Interviewer: What chemical problem does this site pose?

Designer: It mixes two demands. The target offers a greasy patch of aromatic and aliphatic side chains, and lysines crowd around it. A binder needs nonpolar side chains that fit the patch, and it has to cope with all that positive charge.

Interviewer: Then let me put both chains down. The target is a Rieske domain-containing protein from Clupeocephala, and the binder is a 91-residue minibinder.

Target sequence: MTAHSSKTVLSLDSEAVLSLKDGINFKKSPDDAKCYIIYKENGELKACKNQCKHQGGLFIKDIEDLDGRTVRCTKHFWKLNVSTMQYVNPPDSFTQDELVPSSSCPFLWPSKSDMRNTV

Starting binder sequence: QSSGGAAAGAGHLTIPVSEALRRMDIIRERIERFDSFSERDKDRFLKRAVRFLYRNGIATDEDLQDMIVAEDAAELRQAFDVMRADFERNQ

Co-folded model of the target and the binder:
Amino acid sequence: MTAHSSKTVLSLDSEAVLSLKDGINFKKSPDDAKCYIIYKENGELKACKNQCKHQGGLFIKDIEDLDGRTVRCTKHFWKLNVSTMQYVNPPDSFTQDELVPSSSCPFLWPSKSDMRNTV
Amino acid sequence: QSSGGAAAGAGHLTIPVSEALRRMDIIRERIERFDSFSERDKDRFLKRAVRFLYRNGIATDEDLQDMIVAEDAAELRQAFDVMRADFERNQ
Repeated sequence: MTAHSSKTVLSLDSEAVLSLKDGINFKKSPDDAKCYIIYKENGELKACKNQCKHQGGLFIKDIEDLDGRTVRCTKHFWKLNVSTMQYVNPPDSFTQDELVPSSSCPFLWPSKSDMRNTV
Repeated sequence: QSSGGAAAGAGHLTIPVSEALRRMDIIRERIERFDSFSERDKDRFLKRAVRFLYRNGIATDEDLQDMIVAEDAAELRQAFDVMRADFERNQ
């Protein structure tokens, strides 16, 4: 057996994969029942928790961002660019922790301890 | 248990329960037309609904997560109805 199956924080089943749009997607992980943000661009995926680093507020799409790259926290309106994982408001002091996908499955994100220090 | 009592003391609900329910009826009616909205109007509707429910203390974070992940009217309706049932139960 492999360590990948024992320590997943986010996985997408085939229905979830088929439903992904270009840009910002919100998905609930079956593993912990928590919301995640999945950003799709040019066939590549980036993912992070839907949890603001400030005080844990939920993000929703920023309707003022016409490029579809930004989410805004519902508590204190911190703004995160999910294409870069950089907070825009407040600027440049914070990043969101990006999930790193399994090398064998791009739709499966193991915990950091399960990354096995791949270097 | 005490989290429900703390919510009653927290003052998050700043409008009468009957008014909250009436405005939630308006939101619920709009959800029936959600699939006909443009993508921008879907985002605008969701922003306004989530803001109203959050700011008035009507929805829990868990309820809002289910609304945020909803992709069509059927899913959004289900998430909203669960949230409303939770709200009514705690009154």

Designer: Every structure and every binding effect we discuss is calculated; none has been measured. In the starting model, the binder's third helix lays Ile68 and Val69 against the target's Phe26, with Ile68 also reaching Leu58 and Ile60. Gln65, on the same helix, meets Cys35 and Leu58. Around them, binder acids pair with target lysines: Glu39 with Lys21, Asp43 with Lys61, Asp66 with Lys28 and Glu71 with Lys27. On the second helix, Lys47 touches Ile60 and Ile63, and Tyr54 rests against Lys75. This is our first reference.

Interviewer: The first mutant has alanine in place of Ile68, serine in place of Val69, and serine in place of Glu71, in the loop just after helix 3. What happens?

Designer: Computed binding goes down sharply, and the reference stays. The model no longer places these residues reliably. Before, Ile68 and Val69 covered Phe26 and its neighbours, while Glu71 paired with Lys27. Losing nonpolar bulk probably hurts, but three replacements came together, so the blame can't be divided here.

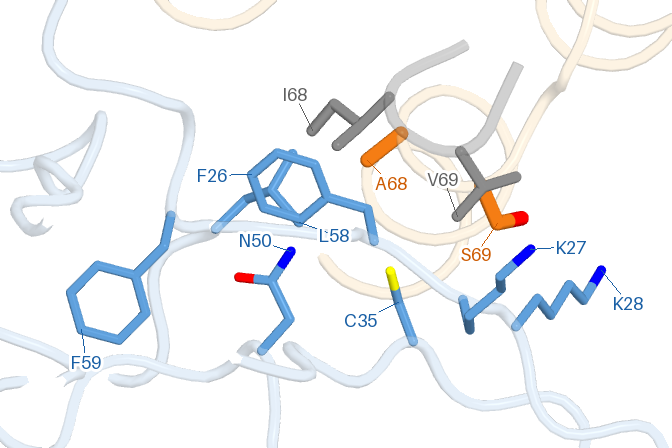
Alanine in place of Ile68 and serine in place of Val69, near target residues Phe26, Lys27, Lys28 and Leu58; old side chains are gray, new ones orange and the target's residues blue. Dashes in these pictures mark polar contacts in a single prediction; the description keeps to bonds found in a majority of the models.

Interviewer: Next, on helix 2, glutamate in place of Asp43 and isoleucine in place of Arg55.

Designer: This mutant ranks worse, so we keep the reference. Glu43 still touches Lys61 and keeps the salt bridge, and Arg55 had only a marginal contact with Phe77 to lose. Binder residues Arg51 and Tyr54 even gain contacts, with Phe77 and Lys75. The contacts don't explain the drop.

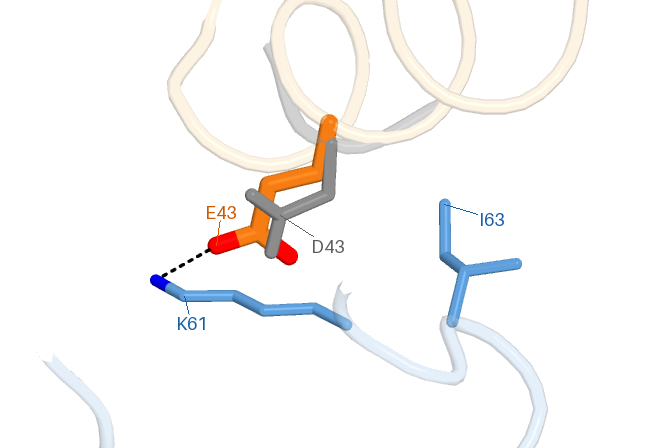
Glutamate in place of Asp43, with target residues Lys61 and Ile63.

Interviewer: Now a single replacement: aspartate in place of Glu71. The charge stays, on a shorter side chain.

Designer: The modelled interaction is about as strong as before, and the reference is unchanged. Asp71 makes no lasting contact, so the salt bridge with Lys27 is gone. Its loss costs little in the prediction, which suggests that the pairing contributes little here.

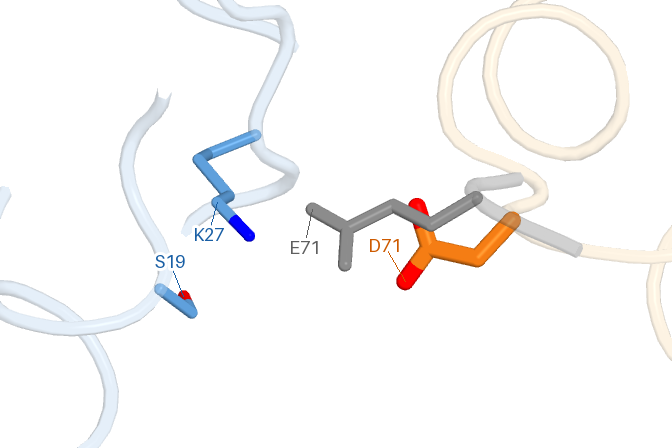
Aspartate in place of Glu71, with target residues Ser19 and Lys27.

Interviewer: And serine in place of Glu71, which removes the charge altogether?

Designer: Again, computed binding hardly moves, and the reference stands. Ser71 has no steady partner on the target either. Since this replacement is alone, it also tells us something about the first mutant: the large loss there likely came from positions 68 and 69, together or singly, rather than from serine at 71 by itself.

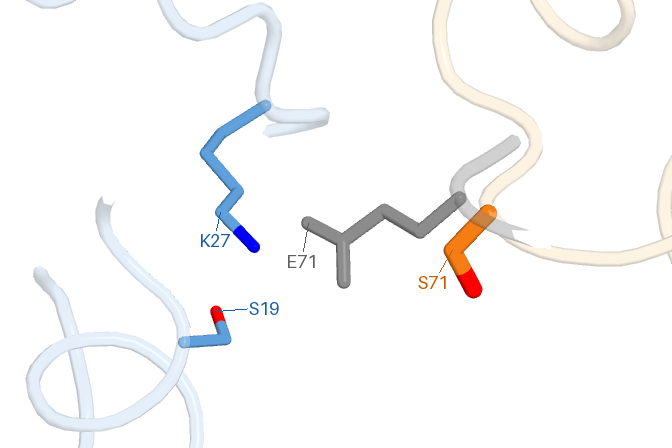
Serine in place of Glu71, with target residues Ser19 and Lys27.

Interviewer: Glutamine in place of Tyr54 on helix 2, plus proline in place of Leu64 on helix 3?

Designer: It ranks about level with the reference, which we keep. Tyr54 gives up its contact with Lys75, but Gln54 hydrogen-bonds to Thr74. Pro64 sits more firmly against Leu58 than leucine did, and Arg51 and Asp61 of the binder pick up contacts as well. Gains and losses may roughly cancel.

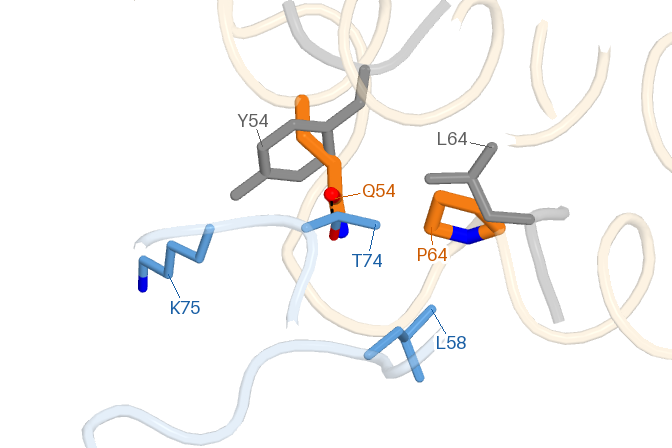
Glutamine in place of Tyr54 and proline in place of Leu64, with target residues Leu58, Thr74 and Lys75.

Interviewer: Then serine in place of Tyr54, with phenylalanine in place of Gln65 in the middle of helix 3.

Designer: The modelled interaction gets weaker, and the reference holds. Ser54 has only a faint contact with Lys75. Phe65 touches Lys27, Lys28 and Cys35, but the hydrogen bond to the backbone of Cys35 and the contact with Leu58 are gone. Elsewhere, the salt bridges from Glu39 and Asp43 disappear. A ring may be too bulky for position 65, though the serine could share the blame.

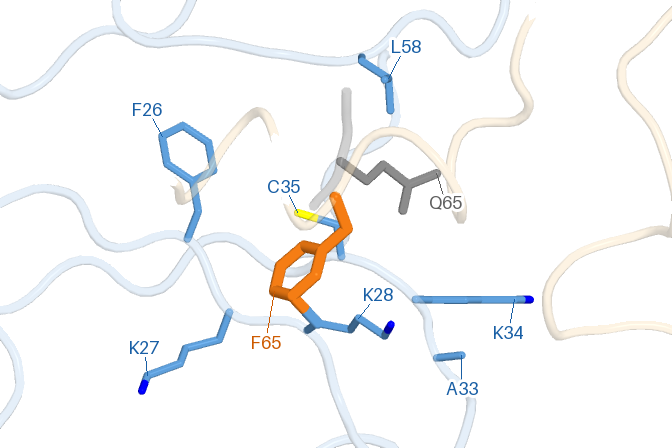
Phenylalanine in place of Gln65, with target residues Phe26, Lys27, Lys28, Cys35 and Leu58.

Interviewer: Alanine in place of Glu39, at the lysine-facing part of helix 2, and arginine in place of Ile68?

Designer: Computed binding drops steeply, so nothing carries forward. The model finds no dependable position for either new residue. Ile68 had been sitting among Phe26, Leu58 and Ile60, and a charged side chain is a poor match for such greasy company. That is the likelier culprit, but the loss of Glu39's pairing with Lys21 came along with it.

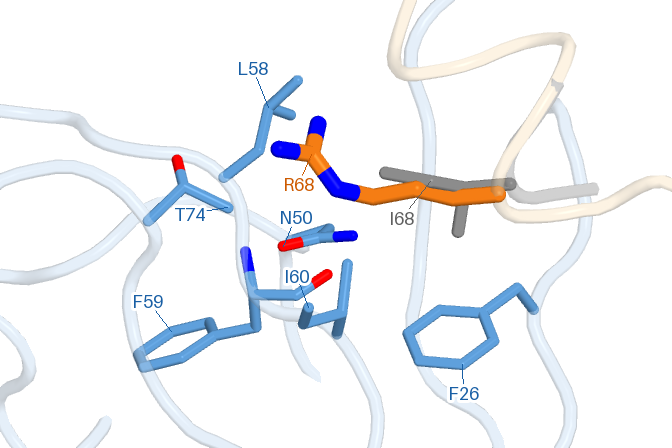
Arginine in place of Ile68, laid onto the earlier design's pose, with target residues Phe26, Leu58, Phe59 and Ile60.

Interviewer: Here is another triple: glutamate in place of Gln65, isoleucine in place of Val69 and aspartate in place of Glu71.

Designer: It ranks worse than the reference, which remains in place. None of the three is placed with confidence. Aspartate at 71 was neutral on its own, so suspicion falls on the other two. Isoleucine is as nonpolar as valine but larger, so size could matter at 69; equally, the new charge at 65 could be the problem.

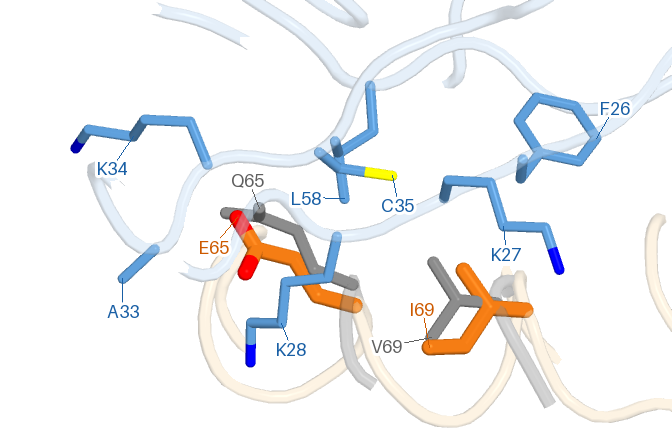
Isoleucine in place of Val69 and glutamate in place of Gln65, with target residues Phe26, Lys27, Lys28, Cys35 and Leu58.

Interviewer: Back on helix 2: methionine in place of Asp43, histidine in place of Arg44 and phenylalanine in place of Tyr54.

Designer: The prediction is far weaker binding, and the reference survives. The model is unsure where all three sit. Methionine cannot form the salt bridge that Asp43 made with Lys61, which is a plausible part of the loss. Arg44 had only grazed Ile63, and Tyr54 had touched Lys75; their shares can't be separated.

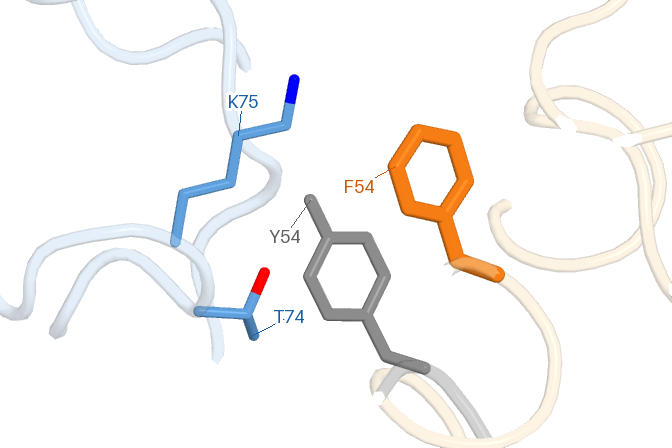
Phenylalanine in place of Tyr54, with target residues Thr74 and Lys75.

Interviewer: Aspartate in place of Glu39, methionine in place of Arg44 and lysine in place of Glu71?

Designer: There is no real change in rank, and the reference stays. Asp39 only grazes Lys21, so that salt bridge goes, and Lys71 finds no steady partner. Met44, however, settles against Ile63, as a nonpolar side chain might. That gain may offset the lost pairings.

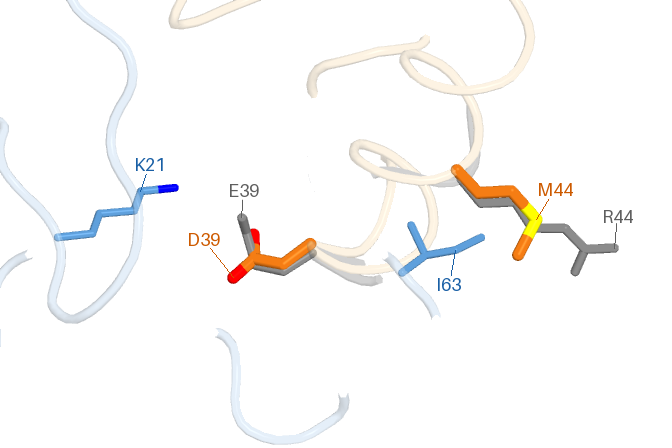
Methionine in place of Arg44 and aspartate in place of Glu39, with target residues Lys21 and Ile63.

Interviewer: A single replacement now: arginine in place of Lys47, facing Ile60 and Ile63 from helix 2.

Designer: Computed binding goes up, and this mutant becomes the reference. Arg47 keeps both isoleucine contacts, and binder residue Arg51 now touches Phe77. The positive charge is retained on a larger side chain, which may suit a spot with acidic Glu64 nearby.

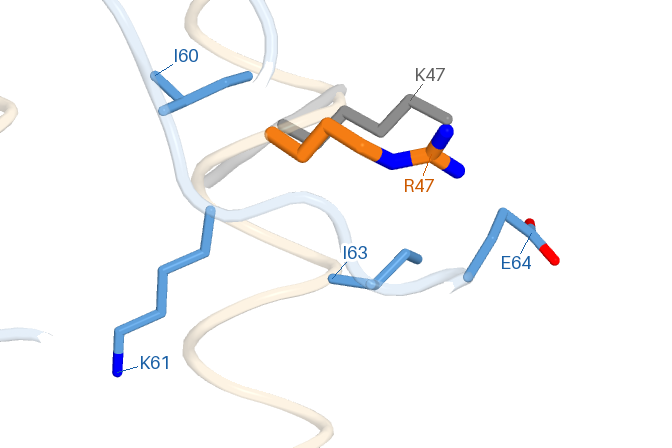
Arginine in place of Lys47, with target residues Ile60, Lys61, Ile63 and Glu64.

Interviewer: Keeping Arg47, we add isoleucine in place of Leu46 and valine in place of Gln65.

Designer: It ranks better again, so both replacements are carried forward. Residue 46 has no steady target contact before or after. Val65 gives up glutamine's hydrogen bond to the backbone of Cys35, but still touches Cys35 and Leu58 and adds Lys28. A compact nonpolar side chain seems to fit there, though the pair was not tested apart.

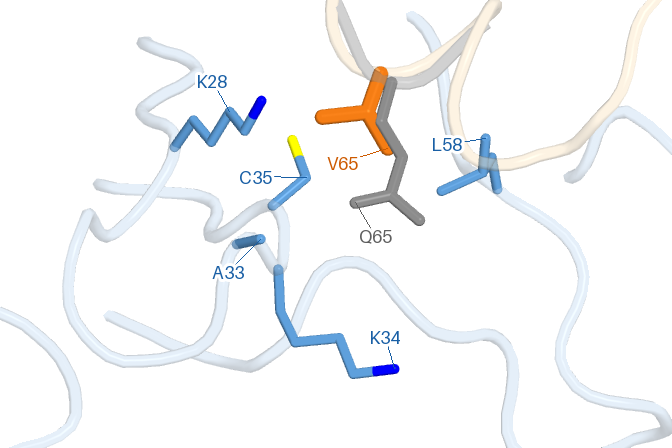
Valine in place of Gln65, with target residues Lys28, Cys35 and Leu58.

Interviewer: On that new reference: leucine in place of Glu39, isoleucine in place of Arg55 and valine in place of Glu71.

Designer: The modelled interaction gets weaker, and the mutant is dropped. All three lose their steady contacts: Glu39 with Lys21, Arg55 with Phe77, and Glu71 with Lys27. Swapping two acids for nonpolar residues beside lysines probably doesn't help, but no single replacement can be blamed.

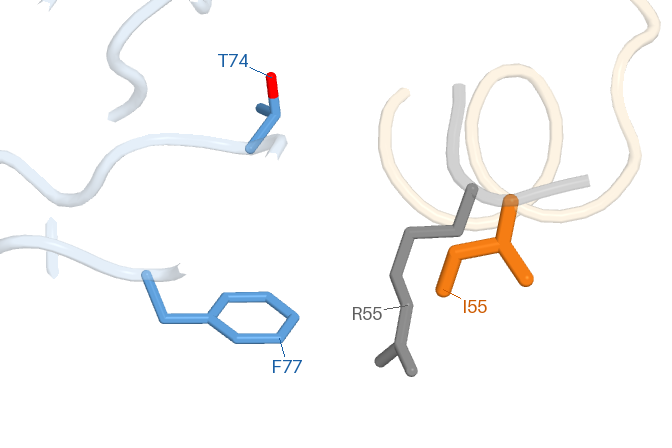
Isoleucine in place of Arg55, with target residues Thr74 and Phe77.

Interviewer: Lysine in place of Arg44 and leucine in place of Arg51, both on helix 2, with leucine in place of Asp66 on helix 3?

Designer: Computed binding goes up, and all three join the reference. Leu51 gains contacts with Ile60, Thr74 and Phe77, where Arg51 had none that lasted, and Lys44 now rests on Ile63. On the other side of the ledger, Leu66 loses the salt bridge with Lys28. The nonpolar gain at 51 plausibly outweighs that, but the trio was tested only as a set.

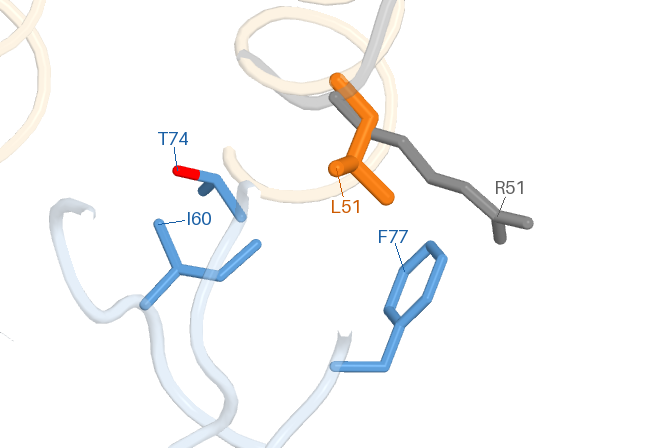
Leucine in place of Arg51, with target residues Ile60, Thr74 and Phe77.

Interviewer: Next, lysine in place of Arg55 and asparagine in place of Val69.

Designer: This one falls far behind the reference, which stays. Neither residue gets a trustworthy placement. Val69 had been against Phe26, Lys27 and Lys28, and polar asparagine is probably a poor substitute beside the phenylalanine. Arg55's contact with Phe77 was put at risk in the same mutant, so some doubt remains.

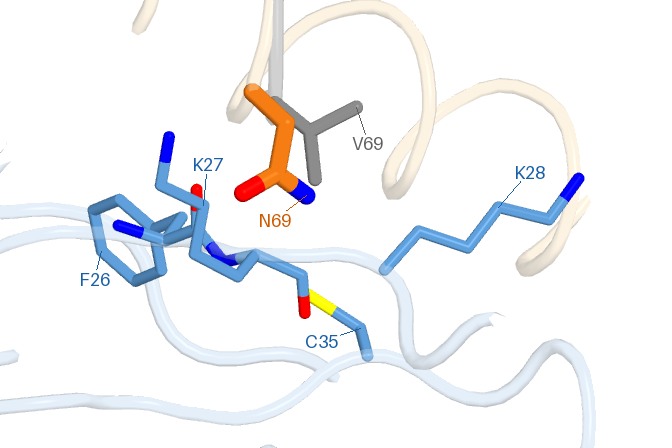
Asparagine in place of Val69, laid onto the earlier design's pose, with target residues Phe26, Lys27, Lys28 and Cys35.

Interviewer: And arginine in place of Leu66 with glutamine in place of Val69?

Designer: Computed binding again goes down by a wide margin, and the reference is kept. The model can't settle either side chain. Glutamine brings polarity to Phe26's neighbour, while arginine brings positive charge close to Lys28. Either could be responsible.

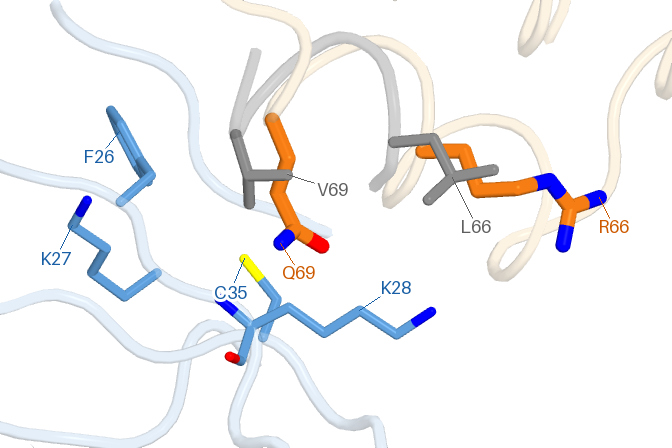
Glutamine in place of Val69 and arginine in place of Leu66, with target residues Phe26, Lys27, Lys28 and Cys35.

Interviewer: So where does the reference finally stand?

Designer: The best design is the one that took in Lys44, Leu51 and Leu66, on top of Arg47, Ile46 and Val65. It is predicted to bind far better than the start, with a confidently modelled interface. There, Arg47 also forms salt bridges with Asp62 and Glu64, despite lying near the like-charged Arg72.

Final binder sequence: QSSGGAAAGAGHLTIPVSEALRRMDIIRERIERFDSFSERDKDKFIRRAVLFLYRNGIATDEDLVLMIVAEDAAELRQAFDVMRADFERNQ

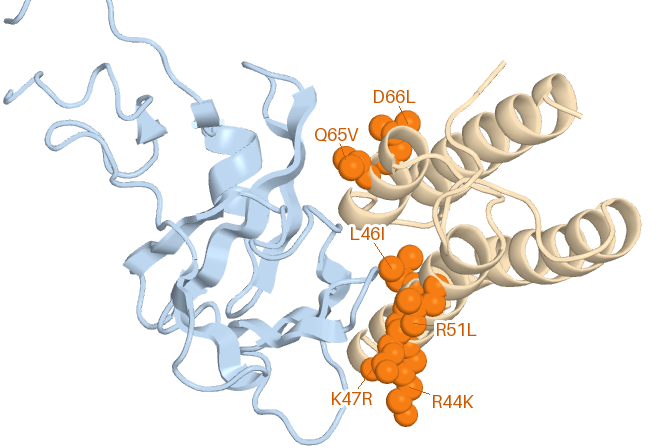
The whole final complex, with the target in pale blue, the binder in pale orange, and the side chains that differ from the start shown as orange spheres.

Interviewer: What, then, does this target want from a binder?

Designer: The predictions favor a nonpolar core on helix 3. Keep isoleucine at 68 and valine at 69: every mutant that changed either one ranked worse, although always with other replacements alongside. At 65, they favor small, nonpolar valine; the mutants with phenylalanine or glutamate there lost ground, again in company.

On helix 2, arginine at 47 has the cleanest support, because it was tested alone. Leucine at 51 looks well matched to Ile60 and Phe77, though it arrived with two partners. Arginine at 55 is worth keeping, since all three mutants that replaced it did worse, and so is aspartate at 43, opposite Lys61; neither was tested alone. Tyrosine at 54 is less clear: glutamine was tolerated, while serine and phenylalanine appeared only in weaker mutants.

The charged rim is uneven. An acid at 39 can pair with Lys21, and the mutants with alanine or leucine there fell, but those were combinations too. Glu71 looks dispensable, as aspartate and serine each did about as well alone. Asp66 could also be given up, at least alongside the gains at 44 and 51.

What to avoid is polar or charged side chains against Phe26, and the assumption that every salt bridge with a lysine pays for itself.